Side-chain swaps in a minibinder against a Thalassotalea ponticola outer membrane protein

The target is an outer membrane beta-barrel protein from Thalassotalea ponticola, possibly one domain of a larger chain. The site is a largely nonpolar stretch of strands and adjoining loops, dotted with acidic residues.

Target sequence: MKSLSLPILVLSTCIFSTTANSQTSNFYLGGLIGQANYDLPTHEFLADGEDDSDTSFKAIVGYKYNQYLGLEGGYLSLGELKFSELYSLAIPSYPGVPIETFDNQISGSLEVDGYILNAVVSYPVLDKFSLYAKAGVFMWDTDFNSTLNQISNNPEIPSQSYSLSDSNDGSDLFYGAGVSYEWNRISLRVEYELFDVDGDEVDSLSIGATYNF

The starting binder has 73 residues in two helices, with the second making most of the contacts.

Starting sequence: QEKEELEKYKEKLEEMSEDQEKEIEELKEKFAETQEKHSQFKVFIYMIKLFYNEQVQKYLEYKLDKIEEKLKQ

Predicted structure:
């Protein structure tokens, strides 16, 4: 193991530290809000209600290595997918035997959030406007909760309730593209991102701003 | 007669039980296919559907047992 001489190491550290902490606009902080859409063909396996989308939000910290390349890290929430279904069955009857029914009410939610780390490539196309693309990893957490209520019209059969909950985590690649407009220290963004989450696709169209230090 | 009526009722329950078994088998196939594709949300949904169909099947089997007991009398 070879140690650098103290003057060389100190000079490199000071230059790198001062540049990183000084008057440049290398760092930025921001947030975005948008709409996440879950690509779930619910008619094939579950009658999902009308809520296959939800509000997404993101908080990011970024570093501009140069005018074209940057690195971002942050927290992303893709919101909560809610679902419900009623499935009713009637037991066969004949004269003298009352009709018995079971109503199965399924309801629940899937919540997705986590941390992101991505590279950003930007290219100016007009005055103050830039196009950018991003690629990175989404380190996600999912929380699944569901309740099944089974109710019979037979008063001798008590209503039953069952619950399933599960938490999972993982990481998947994500990609995005957007347009930014720079006004003083503020950059406004509109971006579209595609996420894989535990084998399912989620996209997000969002708008937001960053502050350049 | 009461015995003949009960046997007709048993036949209707057996038909529903057979239909439920087909639905359960189809759900098991979809569950296995979904696990291969690693879609965990869909796996949980098929698990819930399997659960409630199996509960109804258990009730049908209970009723069939009760009817068979009456037919032996």
């Amino acid at each position: 193991m070879k140690s650098l001489s103290l003057p060389i190491l100190v000079l490199s550290t000071c230059i790198f530290s001062t540049t990183a902490n000084s008057q440049t606009s290398n760092f930025y902080l921001g947030g975005l809000i948008g709409q996440a859409n879950y690509d779930l063909p619910t008619h094939e396996f579950l009658a999902d209600g009308e809520d296959d989308s939800d509000t997404s939000f993101k908080a990011i910290v970024g570093y501009k290595y140069n005018q074209y390349l940057g690195l971002e890290g942050g927290y992303l929430s893709l919101g909560e997918l809610k679902f419900s279904e009623l499935y009713s069955l009637a037991i066969p009857s004949y004269p003298g035997v009352p009709i018995e029914t079971f109503d199965n009410q399924i309801s629940g939610s899937l919540e997705v959030d986590g941390y992101i780390l991505n590279a950003v490539v930007s290219y100016p196309v007009l005055d103050k406007f830039s196009l950018y693309a991003k690629a990175g990893v989404f380190m996600w957490d999912t929380d699944f909760n569901s309740t099944l209520n089974q109710i019979s019209n037979n008063p001798e059969i008590p209503s039953q309730s069952y619950s399933l909950s599960d938490s999972n985590d993982g990481s998947d690649l994500f990609y995005g593209a957007g347009v930014s407009y720079e006004w003083n220290r503020i950059s406004l963004r509109v971006e579209y991102e595609l996420f894989d989450v535990d084998g399912d696709e989620v996209d997000s169209l969002s708008i937001g701003a960053t502050y350049n230090f | 007669q009461e015995k003949e009526e009960l046997e007709k009722y048993k036949e209707k329950l057996e038909e529903m039980s057979e239909d439920q078994e087909k639905e359960i088998e189809e759900l098991k196939e979809k569950f296995a296919e979904t696990q291969e594709k690693h879609s965990q949300f869909k796996v949980f949904i098929y698990m819930i559907k399997l659960f409630y169909n199996e509960q109804v099947q258990k009730y049908l089997e209970y009723k069939l047992d009760k009817i068979e007991e009456k037919l032996k009398q």

All structures and outcomes here are computed predictions, not measurements. Each mutant is made from, and compared with, the best design so far, called the baseline. Target residues are always labelled as such, and all others belong to the binder.

The first mutant combines L13I, I45V, Y59N and K63F. Originally, L13 touches target P92, I45 meets target F45, F83 and F144, and Y59 and K63 form a hydrogen bond and a salt bridge, respectively, with target E100. Predicted affinity turns out about unchanged, so the baseline stays. The binder shifts, with N59 hydrogen-bonding to target Q150 and F63 resting on target L89, I91, E100 and F102. New packing may offset the lost polar bonds.

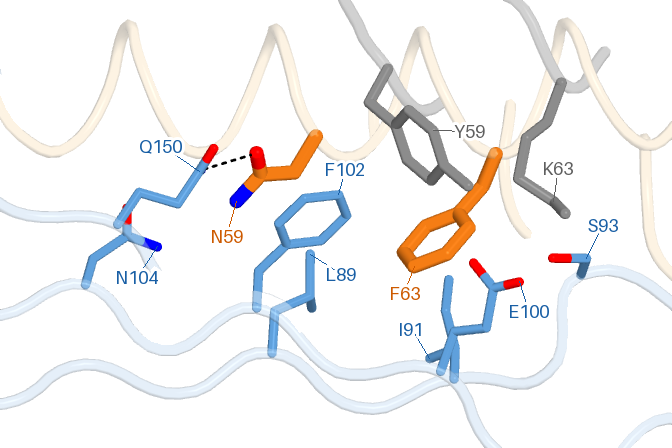
Y59N and K63F near target L89, I91, E100, F102 and Q150, with old side chains gray, new ones orange and target residues blue. Each close-up shows one of several predicted models, with close polar atoms joined by dashes; a bond that most other predictions lack is treated as absent in the text.

The next mutant pairs E5M with F44H. E5 only grazes target Y94, while F44 lies against target F144 and D166. With both applied, binding is predicted to be maintained, and neither is kept. M5 reaches target Y94 and P95. H44 retains the old contacts, adds target L164 and hydrogen-bonds to target D166, suggesting that a polar ring is tolerated here.

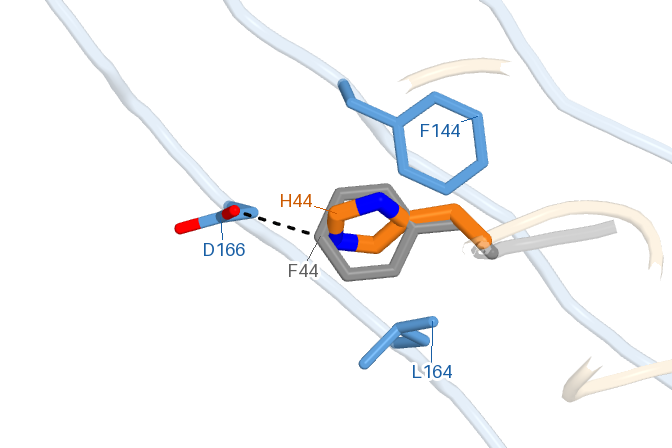
F44H beside target F144, L164 and D166.

L60Q replaces a second-helix leucine that rests on target I91. In the prediction, this mutant looks like a step backward and is dropped. It yields no reliable bound arrangement, so its contacts are unknown, but a polar amide probably suits this nonpolar patch poorly.

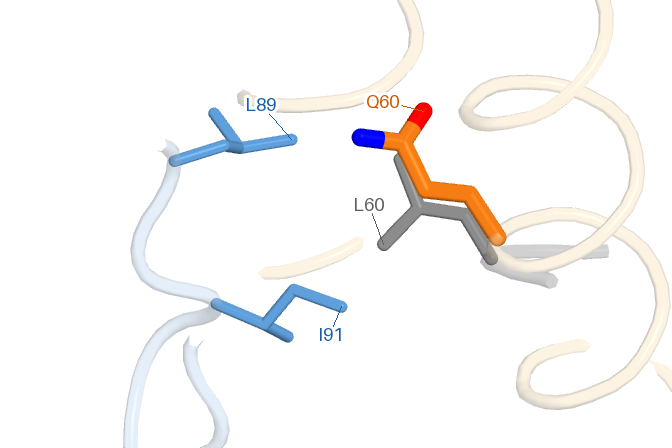
L60Q near target L89 and I91.

L27Y and Y52R alter one position in each helix. L27 makes no lasting target contact, while Y52 lies on target Y87, N104, I106 and L148. The predicted effect on binding is strongly favorable, and both swaps enter the baseline. R52 keeps those contacts and adds a salt bridge to target E85, while Q20 and E23 gain hydrogen bonds to target Y87. Arginine plausibly fits because its long stem packs while its tip pairs with the acid. Y27 still lacks a steady contact, but neither swap is tested alone.

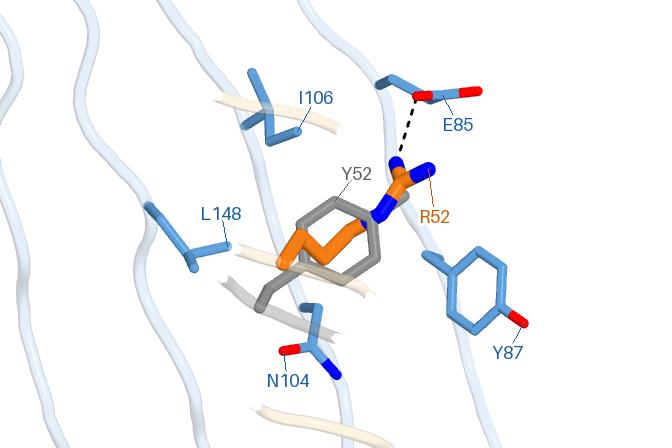
Y52R among target E85, Y87, N104, I106 and L148.

Q40T sits at the start of the second helix, where the Q40 backbone hydrogen-bonds to target D198 and D200. Computed affinity following the swap is about the same, and Q40 stays. T40 bonds to the same two residues, perhaps because this anchor relies largely on the backbone.

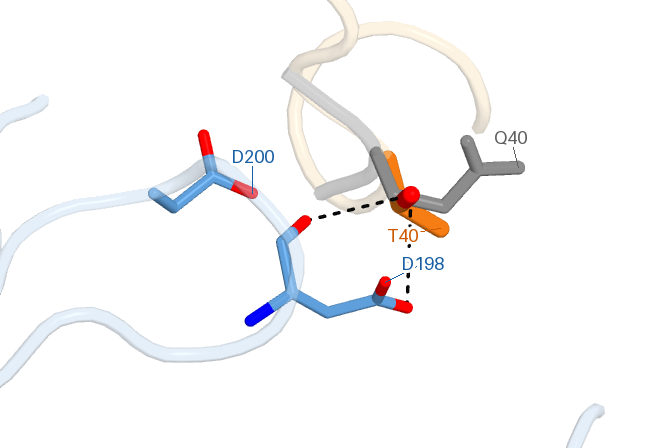
Q40T beside target D198 and D200.

Another mutant carries L6K, M16I, Y46L and L60F. In the baseline, L6 touches target Y94, M16 meets target L89 and P92, Y46 hydrogen-bonds to target E44, and L60 now rests on target L89. With these applied, binding is expected to be sharply reduced, and the set is discarded. I16 loses target L89, and L46 trades the hydrogen bond for packing on target F45. K6 still touches target Y94, and F60 covers target L89 and I91. The losses may matter, but no single swap can be blamed.

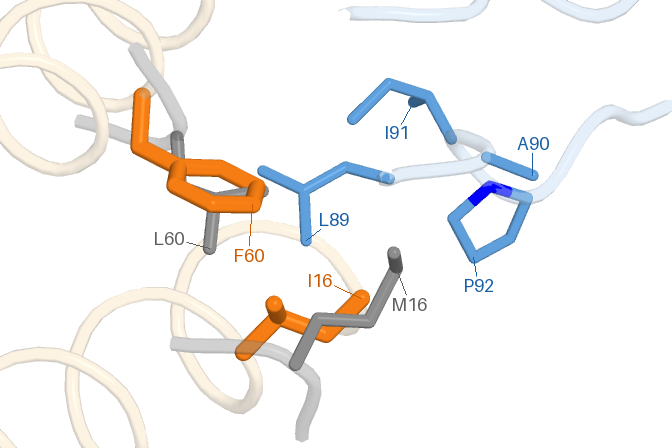
M16I and L60F near target L89, A90, I91 and P92.

H38G, Q40T, K49R and N53D come together. H38, in the connecting loop, skims target D198 and G199, Q40 bonds to target D198 and D200, K49 lies on target F45, and N53 has no steady partner. As modelled, the mutant is neither better nor worse, and it is not kept. R49 bonds to the backbone of target E44 and forms a salt bridge with target E85, and T40 reaches target T142. Losses elsewhere, including the bond from E23 to target Y87, may cancel these gains.

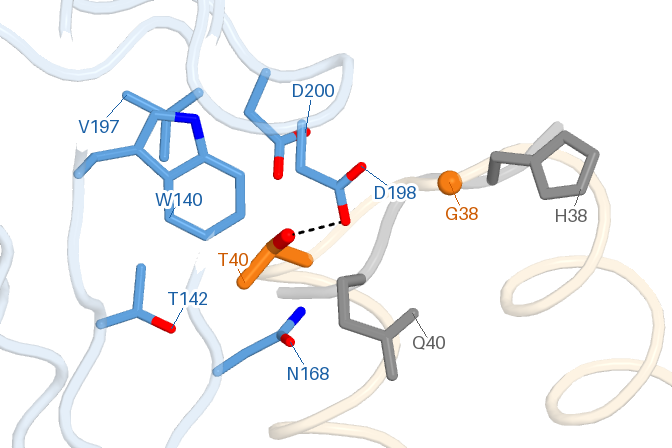
Q40T and H38G near target T142, D198 and D200.

F41I, Y46Q, M47I and K49N all fall in the second helix. F41 nestles among target L40, L110, T142, V197 and D200, Y46 bonds to target E44, M47 touches target L164, and K49 touches target F45. The computed effect is strongly unfavorable, so the baseline stands. I41 reaches only target L110 and F144, Q46 loses its partner, and N49 scarcely meets target F45, although I47 adds target Y162. Smaller side chains probably leave this end of the interface underfilled.

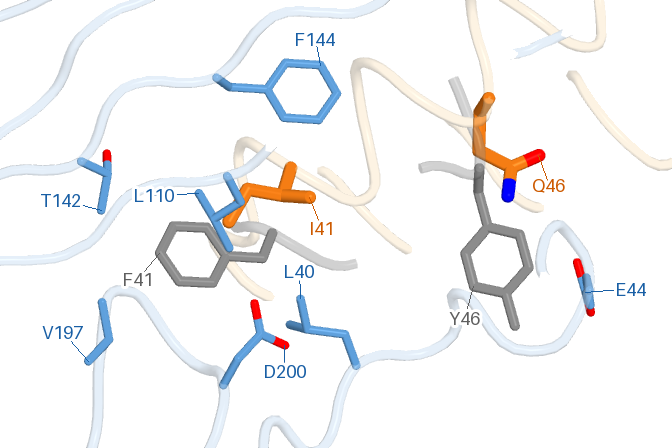
F41I and Y46Q near target L40, E44, L110, T142, F144 and V197.

I67F changes a residue late in the second helix that leans on target Y94. Predicted affinity turns out essentially unchanged, and I67 remains. F67 meets the same tyrosine, so the larger ring appears to add little.

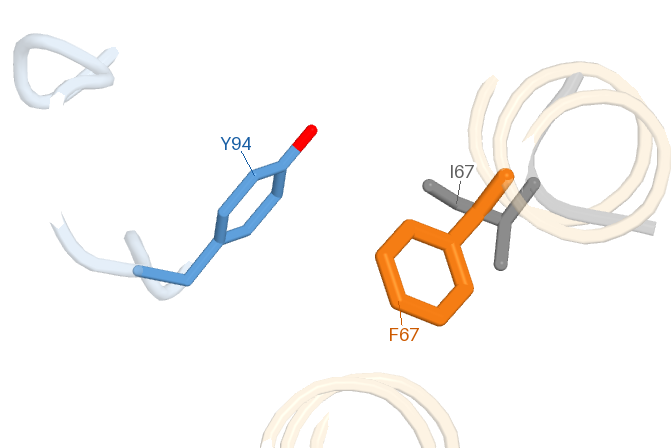
I67F beside target Y94.

K12I replaces a first-helix lysine lying against target P92. With it applied, modelled binding is maintained, and the baseline is retained. I12 touches the same proline, which suggests that this contact needs only a hydrocarbon surface.

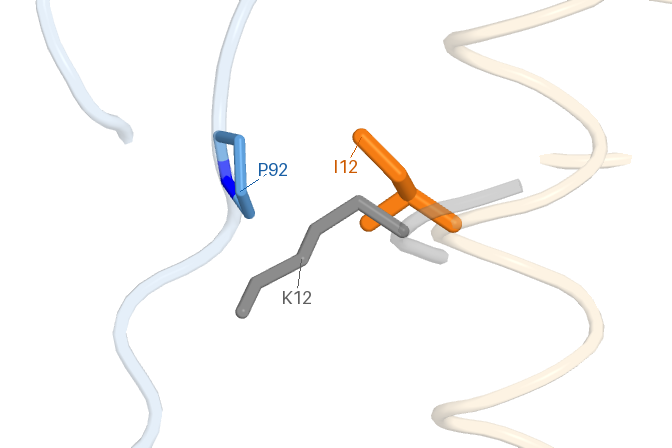
K12I beside target P92.

K70E reverses the charge of a residue that hydrogen-bonds to target Y94. The mutant looks neutral in the prediction and is set aside. E70 hardly reaches the tyrosine, so that peripheral bond seems dispensable.

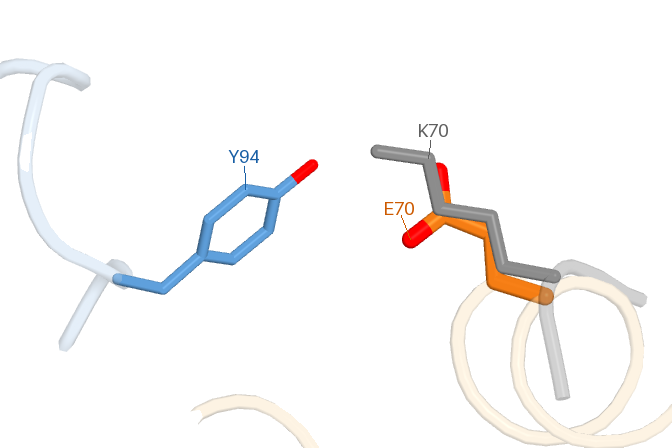
K70E near target Y94.

F44W enlarges the second-helix ring that lies on target F144 and D166. The predicted effect on binding is favorable, and the swap joins the baseline. W44 keeps both partners, spreads onto target L110, T142, S167 and N168, and hydrogen-bonds to target D166. Histidine also bonds to that aspartate in a mutant with no net gain, so the broader coverage of tryptophan is the likelier reason.

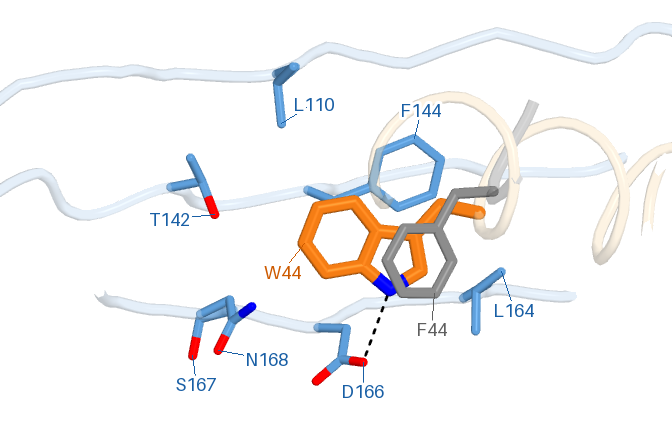
F44W among target L110, T142, F144, D166, S167 and N168.

Q20N, K49R, Q55M and Y59H span both helices. Q20 bonds to target Y87, K49 now pairs with target E85, and Q55 touches target Q150. Y59 bonds to target E100 and packs against target L89, I91, F102 and I157. Predicted affinity following these swaps turns out higher, and all four are carried forward. M55 settles on target L148 and Y162, and R49 keeps the salt bridge while bonding to the backbone of target E44. H59 retains the bond to target E100, whereas N20 only brushes target Y87. Methionine on a nonpolar patch is a plausible contributor, but no swap is isolated, and K49R also appears in an earlier neutral mutant.

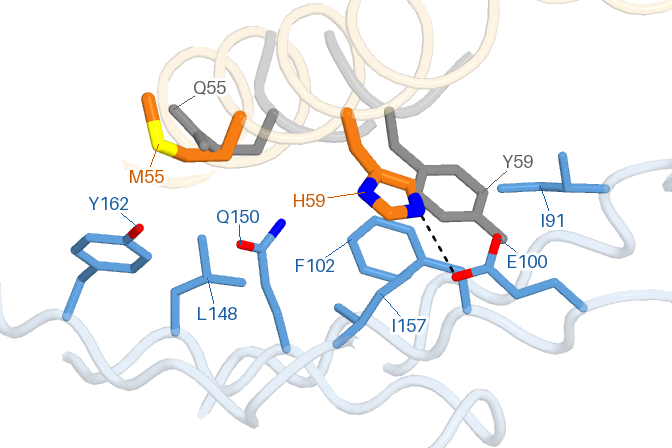
Y59H and Q55M near target E100, F102, L148, Q150, I157 and Y162.

F41Y and L60N act on distant parts of the second helix. F41 contacts target Y38, L40, L110, T142, V197 and D200, and L60 rests on target I91. With both applied, binding is predicted to fall steeply, and neither is kept. Y41 instead lies on target L40, L81, L110 and F144, without the backbone bond to target D200, and N60 only grazes target L89. Added polarity may disturb both patches, and the L60Q result cautions against blaming F41Y alone.

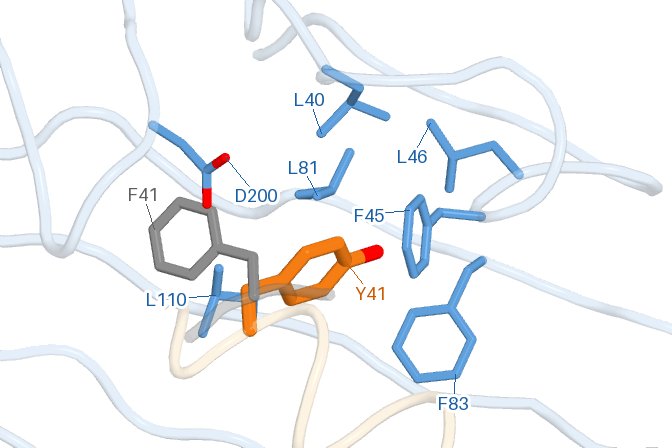
F41Y near target L40, L81, L110 and D200.

A further mutant combines I48T, F51V, H59F and K63H. I48 sits on target I106, S146 and L164, F51 covers target L148 and Y162, and H59 and K63 both engage target E100. In the prediction it looks like a step backward, and the baseline holds. T48 still touches target I106 and L164, but V51 loses target Y162. F59 packs more widely without a hydrogen bond, and H63 replaces the salt bridge with a hydrogen bond. Thinner nonpolar packing and weaker pairing with target E100 could each contribute.

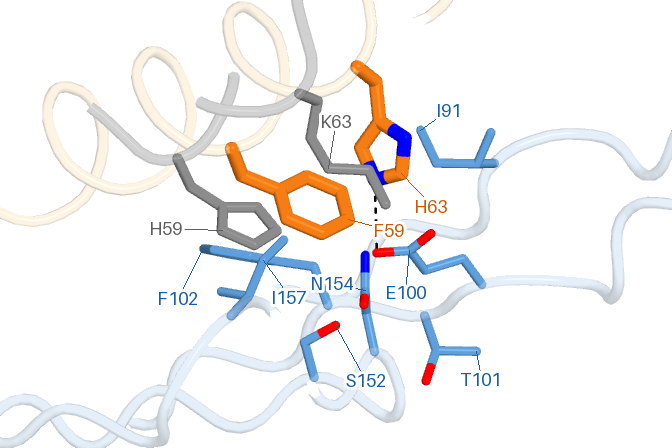
H59F and K63H near target I91, E100, F102 and I157.

The best design overall carries Q20N, L27Y, F44W, K49R, Y52R, Q55M and Y59H. It is predicted to bind far better than the start, and its interface is modelled with confidence.

Final sequence: QEKEELEKYKEKLEEMSEDNEKEIEEYKEKFAETQEKHSQFKVWIYMIRLFRNEMVQKHLEYKLDKIEEKLKQ

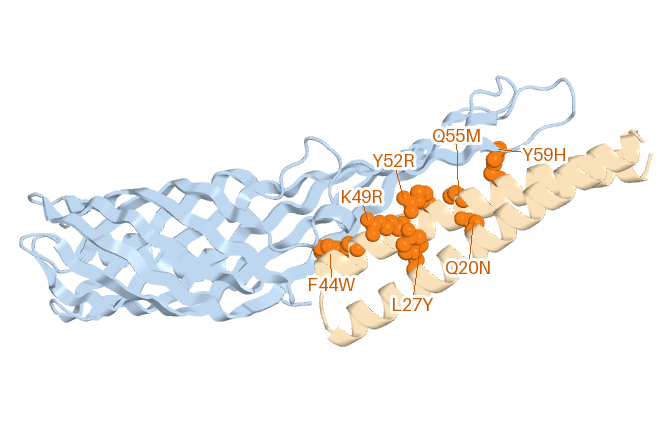
The whole final complex, with the target pale blue, the binder pale orange and side chains that differ from the start as orange spheres.

The predictions favor a binder whose second helix lays large nonpolar side chains along the barrel and meets the nearby acids with basic or hydrogen-bonding groups. The packing comes from phenylalanine at 41, tryptophan at 44, isoleucines at 45 and 48, phenylalanine at 51, methionine at 55 and leucine at 60. Of the gains, only tryptophan at 44 is shown by a lone swap. Arginines at 49 and 52 pair with target E85, H59 and K63 engage target E100, and the backbone at 40 and 41 anchors near target D198 and D200. The first helix covers the target loop from P92 to P95, and the side chains tried at 12, 40, 67 and 70 make little difference. The predictions disfavor a polar amide at 60. With less certainty, because these swaps come in groups, they also disfavor replacing F41 or Y46 and shrinking I48 or F51.